Client: Which surface of the target does this minibinder cover?

Consultant: It covers an exposed strand near the N-terminus of phosphinothricin acetyltransferase YwnH, the helix beside it and nearby loops. The patch is largely hydrophobic, with an acidic stretch on the helix. All structures and binding effects here are computed, not measured.

Client: The target sequence is: MSAFSIRPATAADFPAIVAIYNSTVASRQSNADLQPVTVAERQAWFAAHSGNRPLFVVCDADGAVCAWSSFSDFYPRTAYHISAEISIYVAPERRGIGLGGQLLDFMLDEAPALGIRKVLAFIFAHNAPSLALFRARGFADWGLLPQVCDLQSFTADIVILGKSL

The 81-residue starting binder is: GDRAVLVPTKEGLEWLLNFIVEDYGRKIREAIEAGDGDSREKVERYLAEFERRSVRAVRKFFRRLREAEEALEEERRRRAQ

This is the structural model for those sequences.
Amino acid sequence: MSAFSIRPATAADFPAIVAIYNSTVASRQSNADLQPVTVAERQAWFAAHSGNRPLFVVCDADGAVCAWSSFSDFYPRTAYHISAEISIYVAPERRGIGLGGQLLDFMLDEAPALGIRKVLAFIFAHNAPSLALFRARGFADWGLLPQVCDLQSFTADIVILGKSL
Amino acid sequence: GDRAVLVPTKEGLEWLLNFIVEDYGRKIREAIEAGDGDSREKVERYLAEFERRSVRAVRKFFRRLREAEEALEEERRRRAQ
Repeated sequence: MSAFSIRPATAADFPAIVAIYNSTVASRQSNADLQPVTVAERQAWFAAHSGNRPLFVVCDADGAVCAWSSFSDFYPRTAYHISAEISIYVAPERRGIGLGGQLLDFMLDEAPALGIRKVLAFIFAHNAPSLALFRARGFADWGLLPQVCDLQSFTADIVILGKSL
Repeated sequence: GDRAVLVPTKEGLEWLLNFIVEDYGRKIREAIEAGDGDSREKVERYLAEFERRSVRAVRKFFRRLREAEEALEEERRRRAQ
């Protein structure tokens, strides 16, 4: 077993968070960005992660960021405050050791204290590993958005997986 | 193959406790400022909730830390054999 620490992100982590995010862009597996993003382009996104919408990083023994997860608003209206979108990203070289599942377990366990009662994941229908990860943790199919994402070489469906806490 | 073990940090516990303090501080202040007929009951309820969540957060941190240490200890014993 390898030990990994989990803690809230600081500004020093943002380049690593962006690098892990960008590692999925070319594969079209995990996110809708067609080109790598920069820390500068994501400043507002980083700033939105405070209070009950945290951003956590997972670090190895040397302090290198290996994974991250966030809760975000999925809809910009205060009545939805009990519901949050979850994102989970694991560095490619750290996949296959259960890190994503443990990170998901950690986030779900923290969510009630943050006032979160519903967790939603928006996942490409072709992202089989991510769908399996969430379904193994009791997420159910709450919706399907057919052909809503133009990835240029093909158009993707979004599965909405949800879990009540 | 190695399995990952997530080790909780005191930074994570500090963050959660700070959030709980701010959340309930705001709720209690708002209940007092409203000054309506059920303000006292709201404040008493929020204090009870604050206590429960704070104790739970600290207990969860140490439970997770112990579980992580036990998992790593079991791996060390396995490798020594």

Call the best design so far the template. The first candidate carries W15M/R64I. Binder Trp15 rests on target Pro8, Pro54, Phe56 and Leu114; binder Arg64 meets target Phe106 and forms salt bridges with Asp109 and Glu110. True or false: predicted binding falls below the template's.

Consultant: True, it is predicted to bind less well. Met15 misses target Leu114, and Ile64 only grazes Asp109. Reduced packing or lost charge pairing could be responsible.

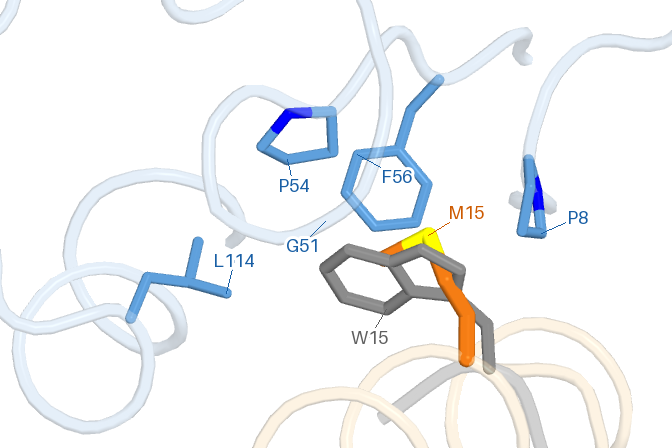
W15M is shown with the old side chain gray, the new one orange, and target residues including Pro8, Phe56 and Leu114 blue. Dashes in these pictures mark polar contacts in a single prediction; the description keeps to bonds found in a majority of the models.

Client: Binder Ala4 and Leu6 nestle against target Phe4 and Leu99, while binder Gly12 brushes target Pro8. Is A4N/L6N/G12L expected to bind worse?

Consultant: Yes, far worse. Leu12 reaches target Phe56 and Phe106, but both asparagines lose Leu99, and a backbone hydrogen bond to target Ile6 disappears. Polar amides probably suit this greasy patch poorly, though no mutation is isolated.

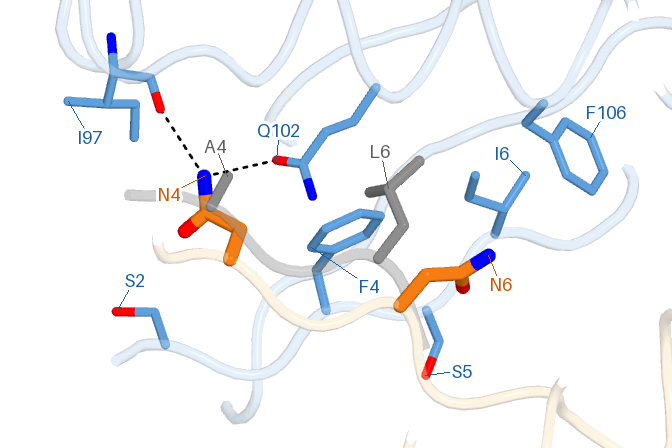
A4N/L6N is shown with target Phe4, Ile6, Ile97 and Gln102.

Client: Binder Asp2 hydrogen-bonds to target Ser2. Is D2E predicted to be worse at binding than the template?

Consultant: No, they're comparable. Glu2 loses that bond and just skims target Met1 and Ile97, suggesting the bond matters little.

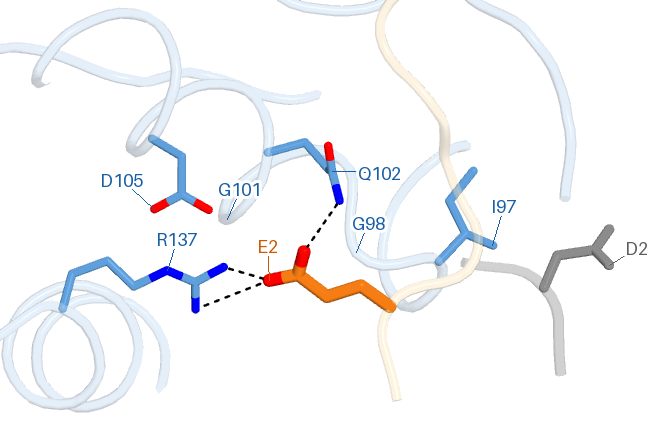
D2E is shown near target Ile97 and Gln102, with the old binder laid onto the new pose.

Client: Binder Val7 pairs its strand backbone with target Phe4 and Ile6. Would V7F bind more weakly or more strongly?

Consultant: More strongly, the predictions say, so it becomes the template. Phe7 keeps the pairing and covers target Ala3, while binder Leu6 gains target Ser5 and Ile6. Closer packing along the strand may be what helps here.

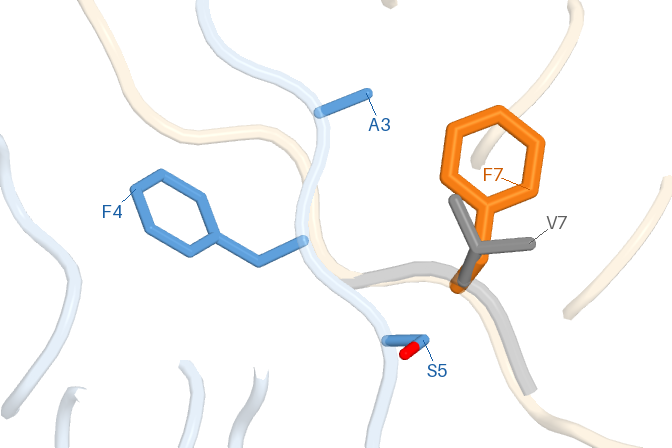
V7F is shown beside target Ala3, Phe4 and Ser5.

Client: Binder Asp2 bonds to target Met1 and Ser2, binder Ala4 fits against target Phe4, Ile97 and Leu99, and binder Arg79 grazes Met1. True or false: D2L/A4Y/R79I strengthens binding.

Consultant: False; predicted binding gets far weaker. Leu2 and Ile79 make no lasting contact. Tyr4 loses target Leu99 and the backbone bonds to Ile97 and Gln102, so its ring may be too bulky.

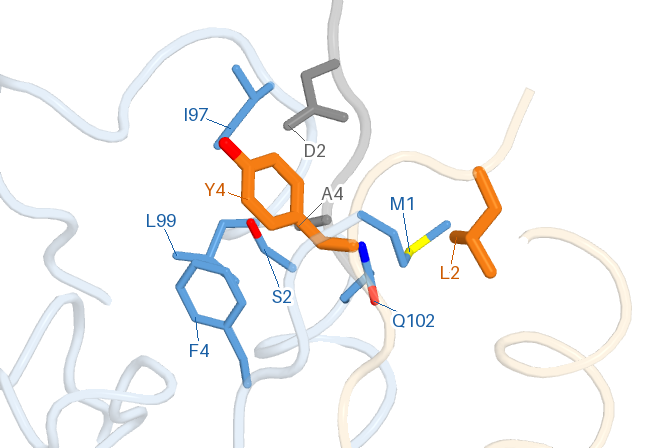
A4Y and D2L are shown with target Met1, Ser2, Phe4 and Ile97.

Client: Binder Leu16 hardly reaches target Glu110, Ala113 and Leu114, and binder Glu75 leans on target Met1. True or false: with L16M/E75Q, the binder no longer binds as well as the template.

Consultant: False; it is predicted to bind better, and both mutations carry forward. Met16 settles onto target Ala113 and Leu114, and Gln75 hydrogen-bonds to target Ser2, which loses its bonds to binder Asp2 and Arg3. Methionine's flexible reach may help, but either mutation could deserve the credit.

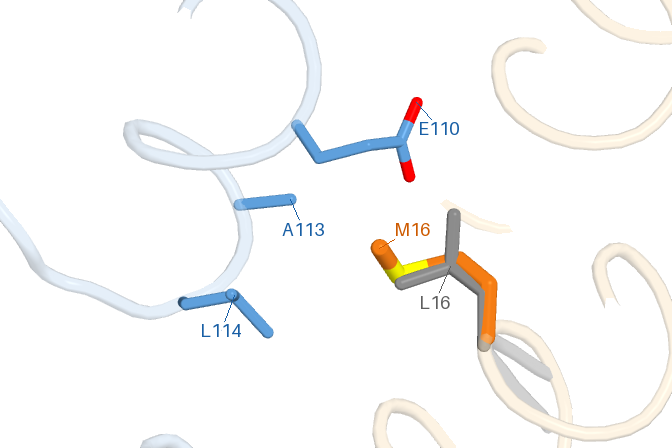
L16M is shown with target Glu110, Ala113 and Leu114.

Client: Binder Val5 pairs with target Ser2 and Phe4, binder Leu6 sits among target Phe4, Ile6, Val58 and Gln102, and binder Arg63 forms a salt bridge with target Asp109. Is V5W/L6G/R63S going to bind worse?

Consultant: Yes, far worse in the prediction. The binder finds no reliable placement, so new contacts cannot be read. Glycine removes a hydrophobic anchor and favors strands poorly, making it a plausible, unproven cause.

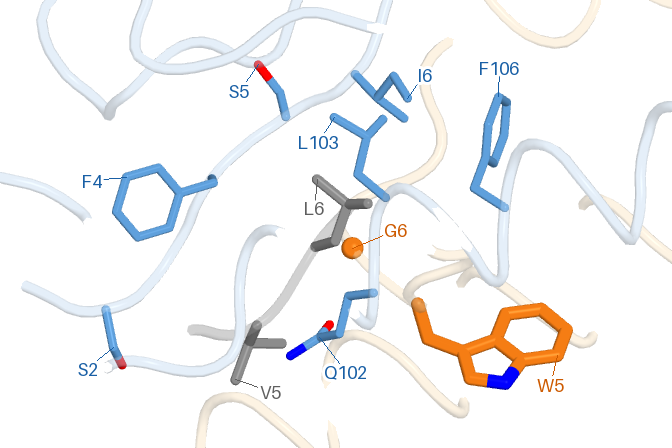
V5W/L6G is laid onto the template's pose beside target Phe4, Ile6 and Gln102.

Client: Binder Pro8 lightly touches target Ile6, and binder Arg64 engages target Phe106 and Asp109. Is P8L/R64W worse at binding?

Consultant: Yes, it is computed to be far worse, with a placement too uncertain to interpret. Losing proline's rigidity or arginine's charge might explain it.

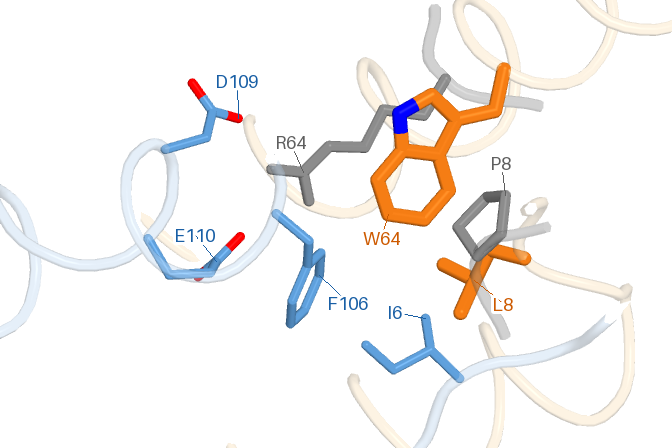
P8L/R64W is shown with target Ile6, Phe106, Asp109 and Glu110.

Client: Binder Phe7 covers target Ala3, and binder Arg53 lies against target Ala113. Would F7V/R53Y bind more weakly or more strongly?

Consultant: Probably neither; the predictions are roughly equal, and the template stays. Val7 trades target Ala3 for Phe4, while Tyr53 adds target Pro112. The mutations may offset each other or both matter little.

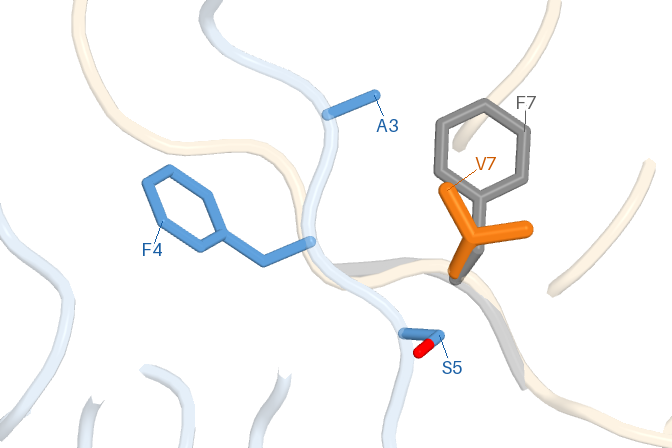
F7V is shown with target Ala3, Phe4 and Ser5.

Client: Binder Lys60 pairs with the charges of target Asp109 and Glu110 and bonds to Asp109's backbone. True or false: K60N strengthens binding.

Consultant: False; modelled binding is essentially unchanged. Asn60 keeps only the bond to the backbone, so these salt bridges seem dispensable.

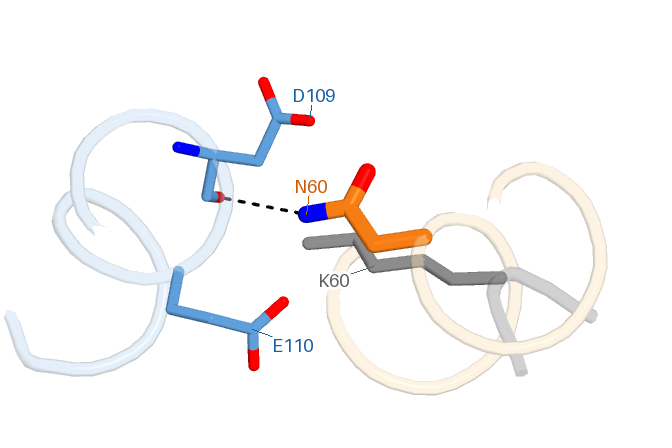
K60N is shown opposite target Asp109 and Glu110.

Client: Binder Ala4 makes backbone bonds to target Ile97 and Gln102, Trp15 spans its hydrophobic patch, and Lys60 faces the target's acids. True or false: with A4L/W15I/K60R, binding falls below the template's.

Consultant: True, it is predicted to bind far less well. Leu4 loses those bonds and Ile15 retains only target Pro8, while Arg60 still pairs with Glu110. Crowding at binder position 4 and lost coverage at 15 are the likelier causes.

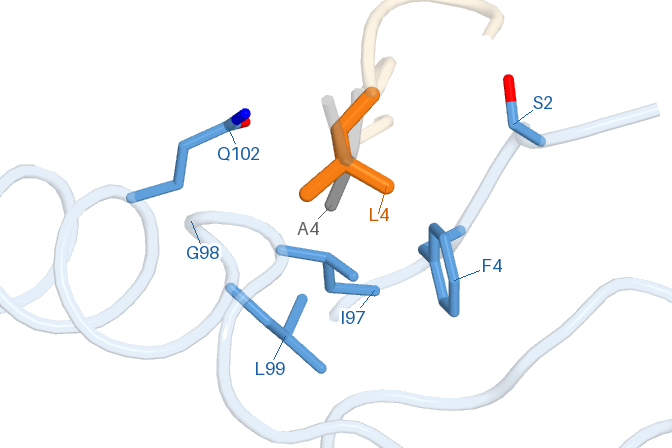
A4L is shown among target Phe4, Ile97, Gly98, Leu99 and Gln102.

Client: Binder Arg53 touches target Ala113, while binder Ile20 and Arg56 have no stable contact. Is I20L/R53Y/R56D expected to bind worse?

Consultant: No, better, and all three mutations enter the template. Tyr53 lies over target Pro112 and Ala113 and hydrogen-bonds to Pro112's backbone. Leu20 grazes Ala113, and Asp56 has no steady partner. Tyrosine's fit may contribute, but it brought no net gain alongside F7V, so the credit stays with the group.

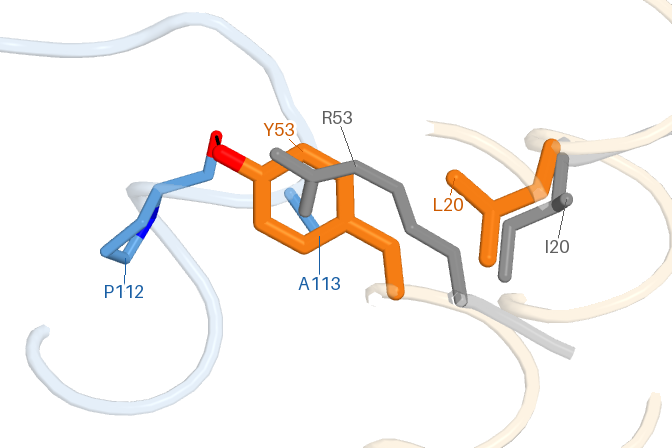
R53Y and I20L are shown with target Pro112 and Ala113.

Client: With binder Phe7 on target Ala3 and binder Tyr53 bonded to target Pro112, is F7V/Y53F worse at binding?

Consultant: No, they're comparable in the predictions. Val7 preserves the strand pairing, and Phe53 keeps the packing without the hydrogen bond. The hydroxyl appears optional.

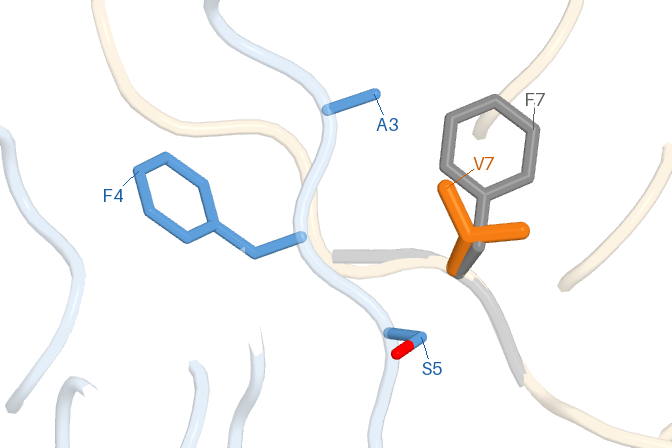
F7V is shown alongside target Ala3, Phe4 and Ser5.

Client: Binder Ala4 tucks against target Ile97 and Leu99, and binder Glu11 skims target Arg7 and Pro8. Would A4Q/E11R bind more weakly or more strongly?

Consultant: More weakly, by prediction. Gln4 loses Leu99 and the backbone bond to Ile97, while Arg11 puts a positive charge beside target Arg7. Poor fit, repulsion or both may be responsible.

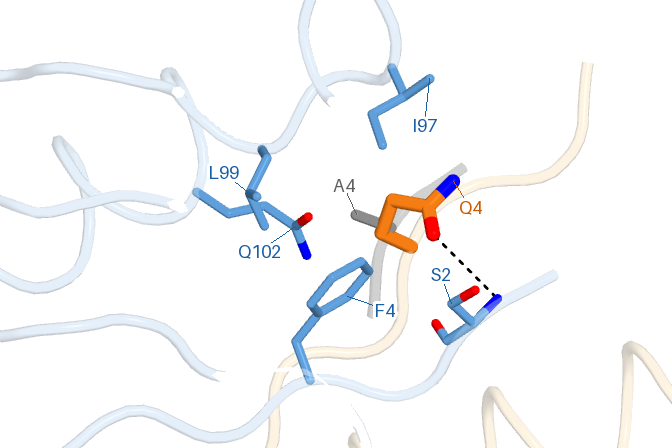
A4Q is shown with target Phe4, Ile97, Leu99 and Gln102.

Client: Binder Lys60 still pairs with target Asp109 and Glu110. True or false: K60I strengthens binding.

Consultant: False; computed binding hardly changes. Ile60 simply rests against Asp109, again suggesting that this position needs no charge.

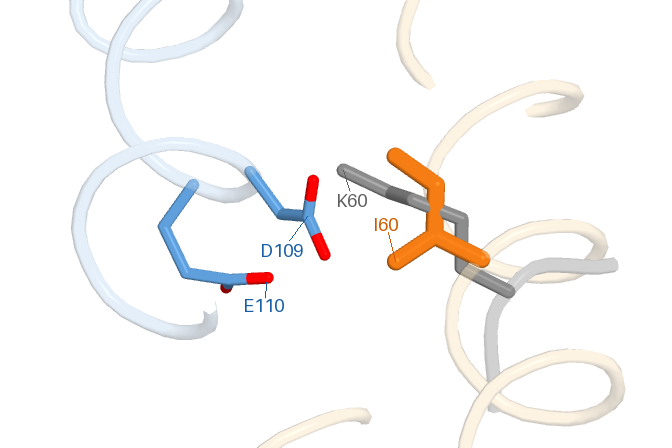
K60I is shown beside target Asp109 and Glu110.

Client: Binder Glu11 and Gly12 brush target Pro8, and binder Phe19 contacts target Gly51, Asn52 and Leu114. True or false: with E11I/G12A/F19Y, the binder no longer matches the template.

Consultant: False; it is predicted to bind just as well. Tyr19 keeps the same partners, Ile11 leans on Pro8, and Ala12 makes only glancing contacts. Binder Thr9 loses some packing, but the helix face seems to accommodate these mutations.

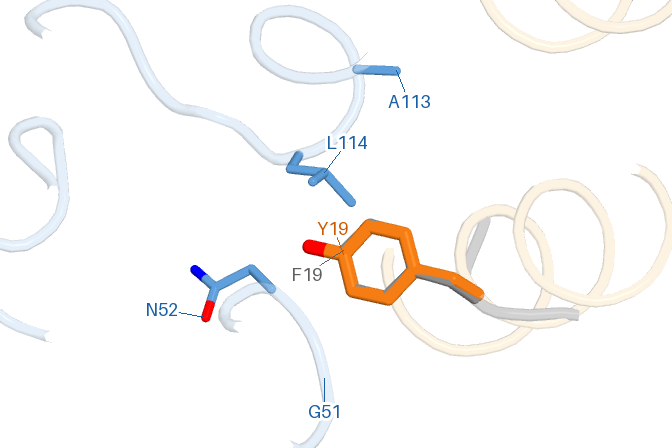
F19Y is shown with target Gly51, Asn52, Ala113 and Leu114.

Client: Binder Phe7 covers target Ala3 and pairs with Phe4 and Ile6. Is F7I expected to bind worse?

Consultant: No, about equally. Ile7 loses Ala3 but keeps the backbone bonds. The ring's earlier advantage over valine may depend on the surrounding sequence, or isoleucine may serve equally well.

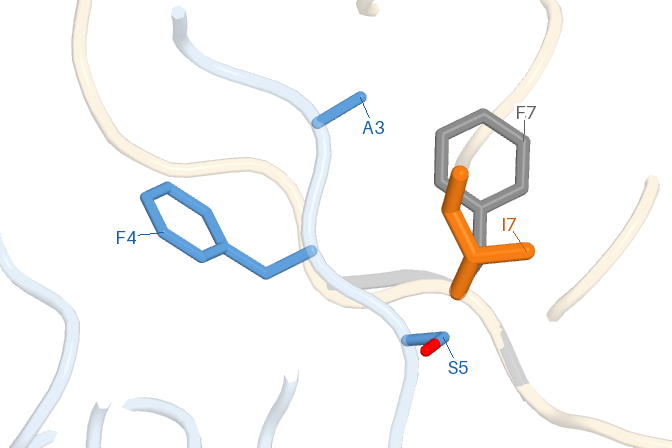
F7I is shown with target Ala3, Phe4 and Ser5.

Client: Binder Met16 contacts target Glu110, Ala113 and Leu114, and binder Tyr53 covers target Pro112 and Ala113. Is M16I/Y53R worse at binding?

Consultant: No, they're predicted to be comparable. Ile16 keeps Glu110 and Leu114, while Arg53 scarcely reaches Pro112 and Ala113. The contacts don't explain why these losses cost so little.

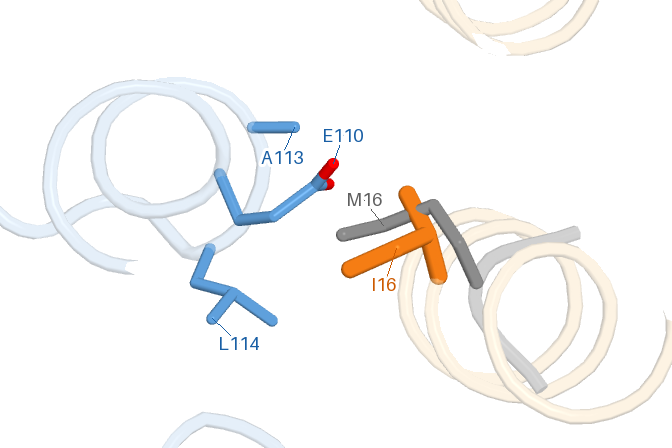
M16I is shown with target Glu110, Ala113 and Leu114.

Client: Which design comes out best overall?

Consultant: The one carrying V7F/L16M/I20L/R53Y/R56D/E75Q. It is predicted to bind far better than the start, with a confidently modelled interface.

Its sequence is: GDRAVLFPTKEGLEWMLNFLVEDYGRKIREAIEAGDGDSREKVERYLAEFERYSVDAVRKFFRRLREAEEALEEQRRRRAQ

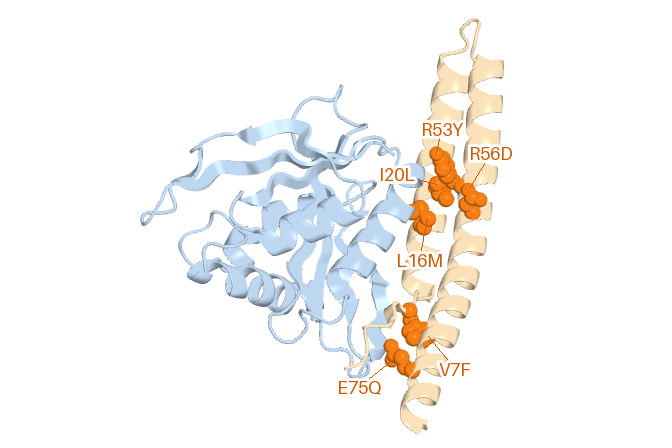
The final complex is shown with the target pale blue, the binder pale orange, and side chains that differ from the start as orange spheres.

Client: What does this target want from a binder?

Consultant: The predictions favor a strand, at binder positions 5 to 7, that pairs with the backbone of target Ser2, Phe4 and Ile6. They favor a small alanine at binder position 4, a hydrophobic leucine at 6, and phenylalanine or isoleucine at 7.

On the binder's helices, they favor tryptophan at 15, an aliphatic side chain such as methionine at 16 and an aromatic ring at 19, together covering the patch around target Pro54 and Leu114. Binder Arg64 is worth keeping opposite target Asp109 and Glu110. A ring at binder position 53 fits target Pro112 but seems optional, and position 60 tolerates losing its charge.

Avoid larger residues at binder position 4, asparagine or glycine at 6, smaller ones at 15, hydrophobic replacements at 64, and positive charge beside target Arg7. Each warning comes from candidates with several mutations, so each remains an inference about predicted binding.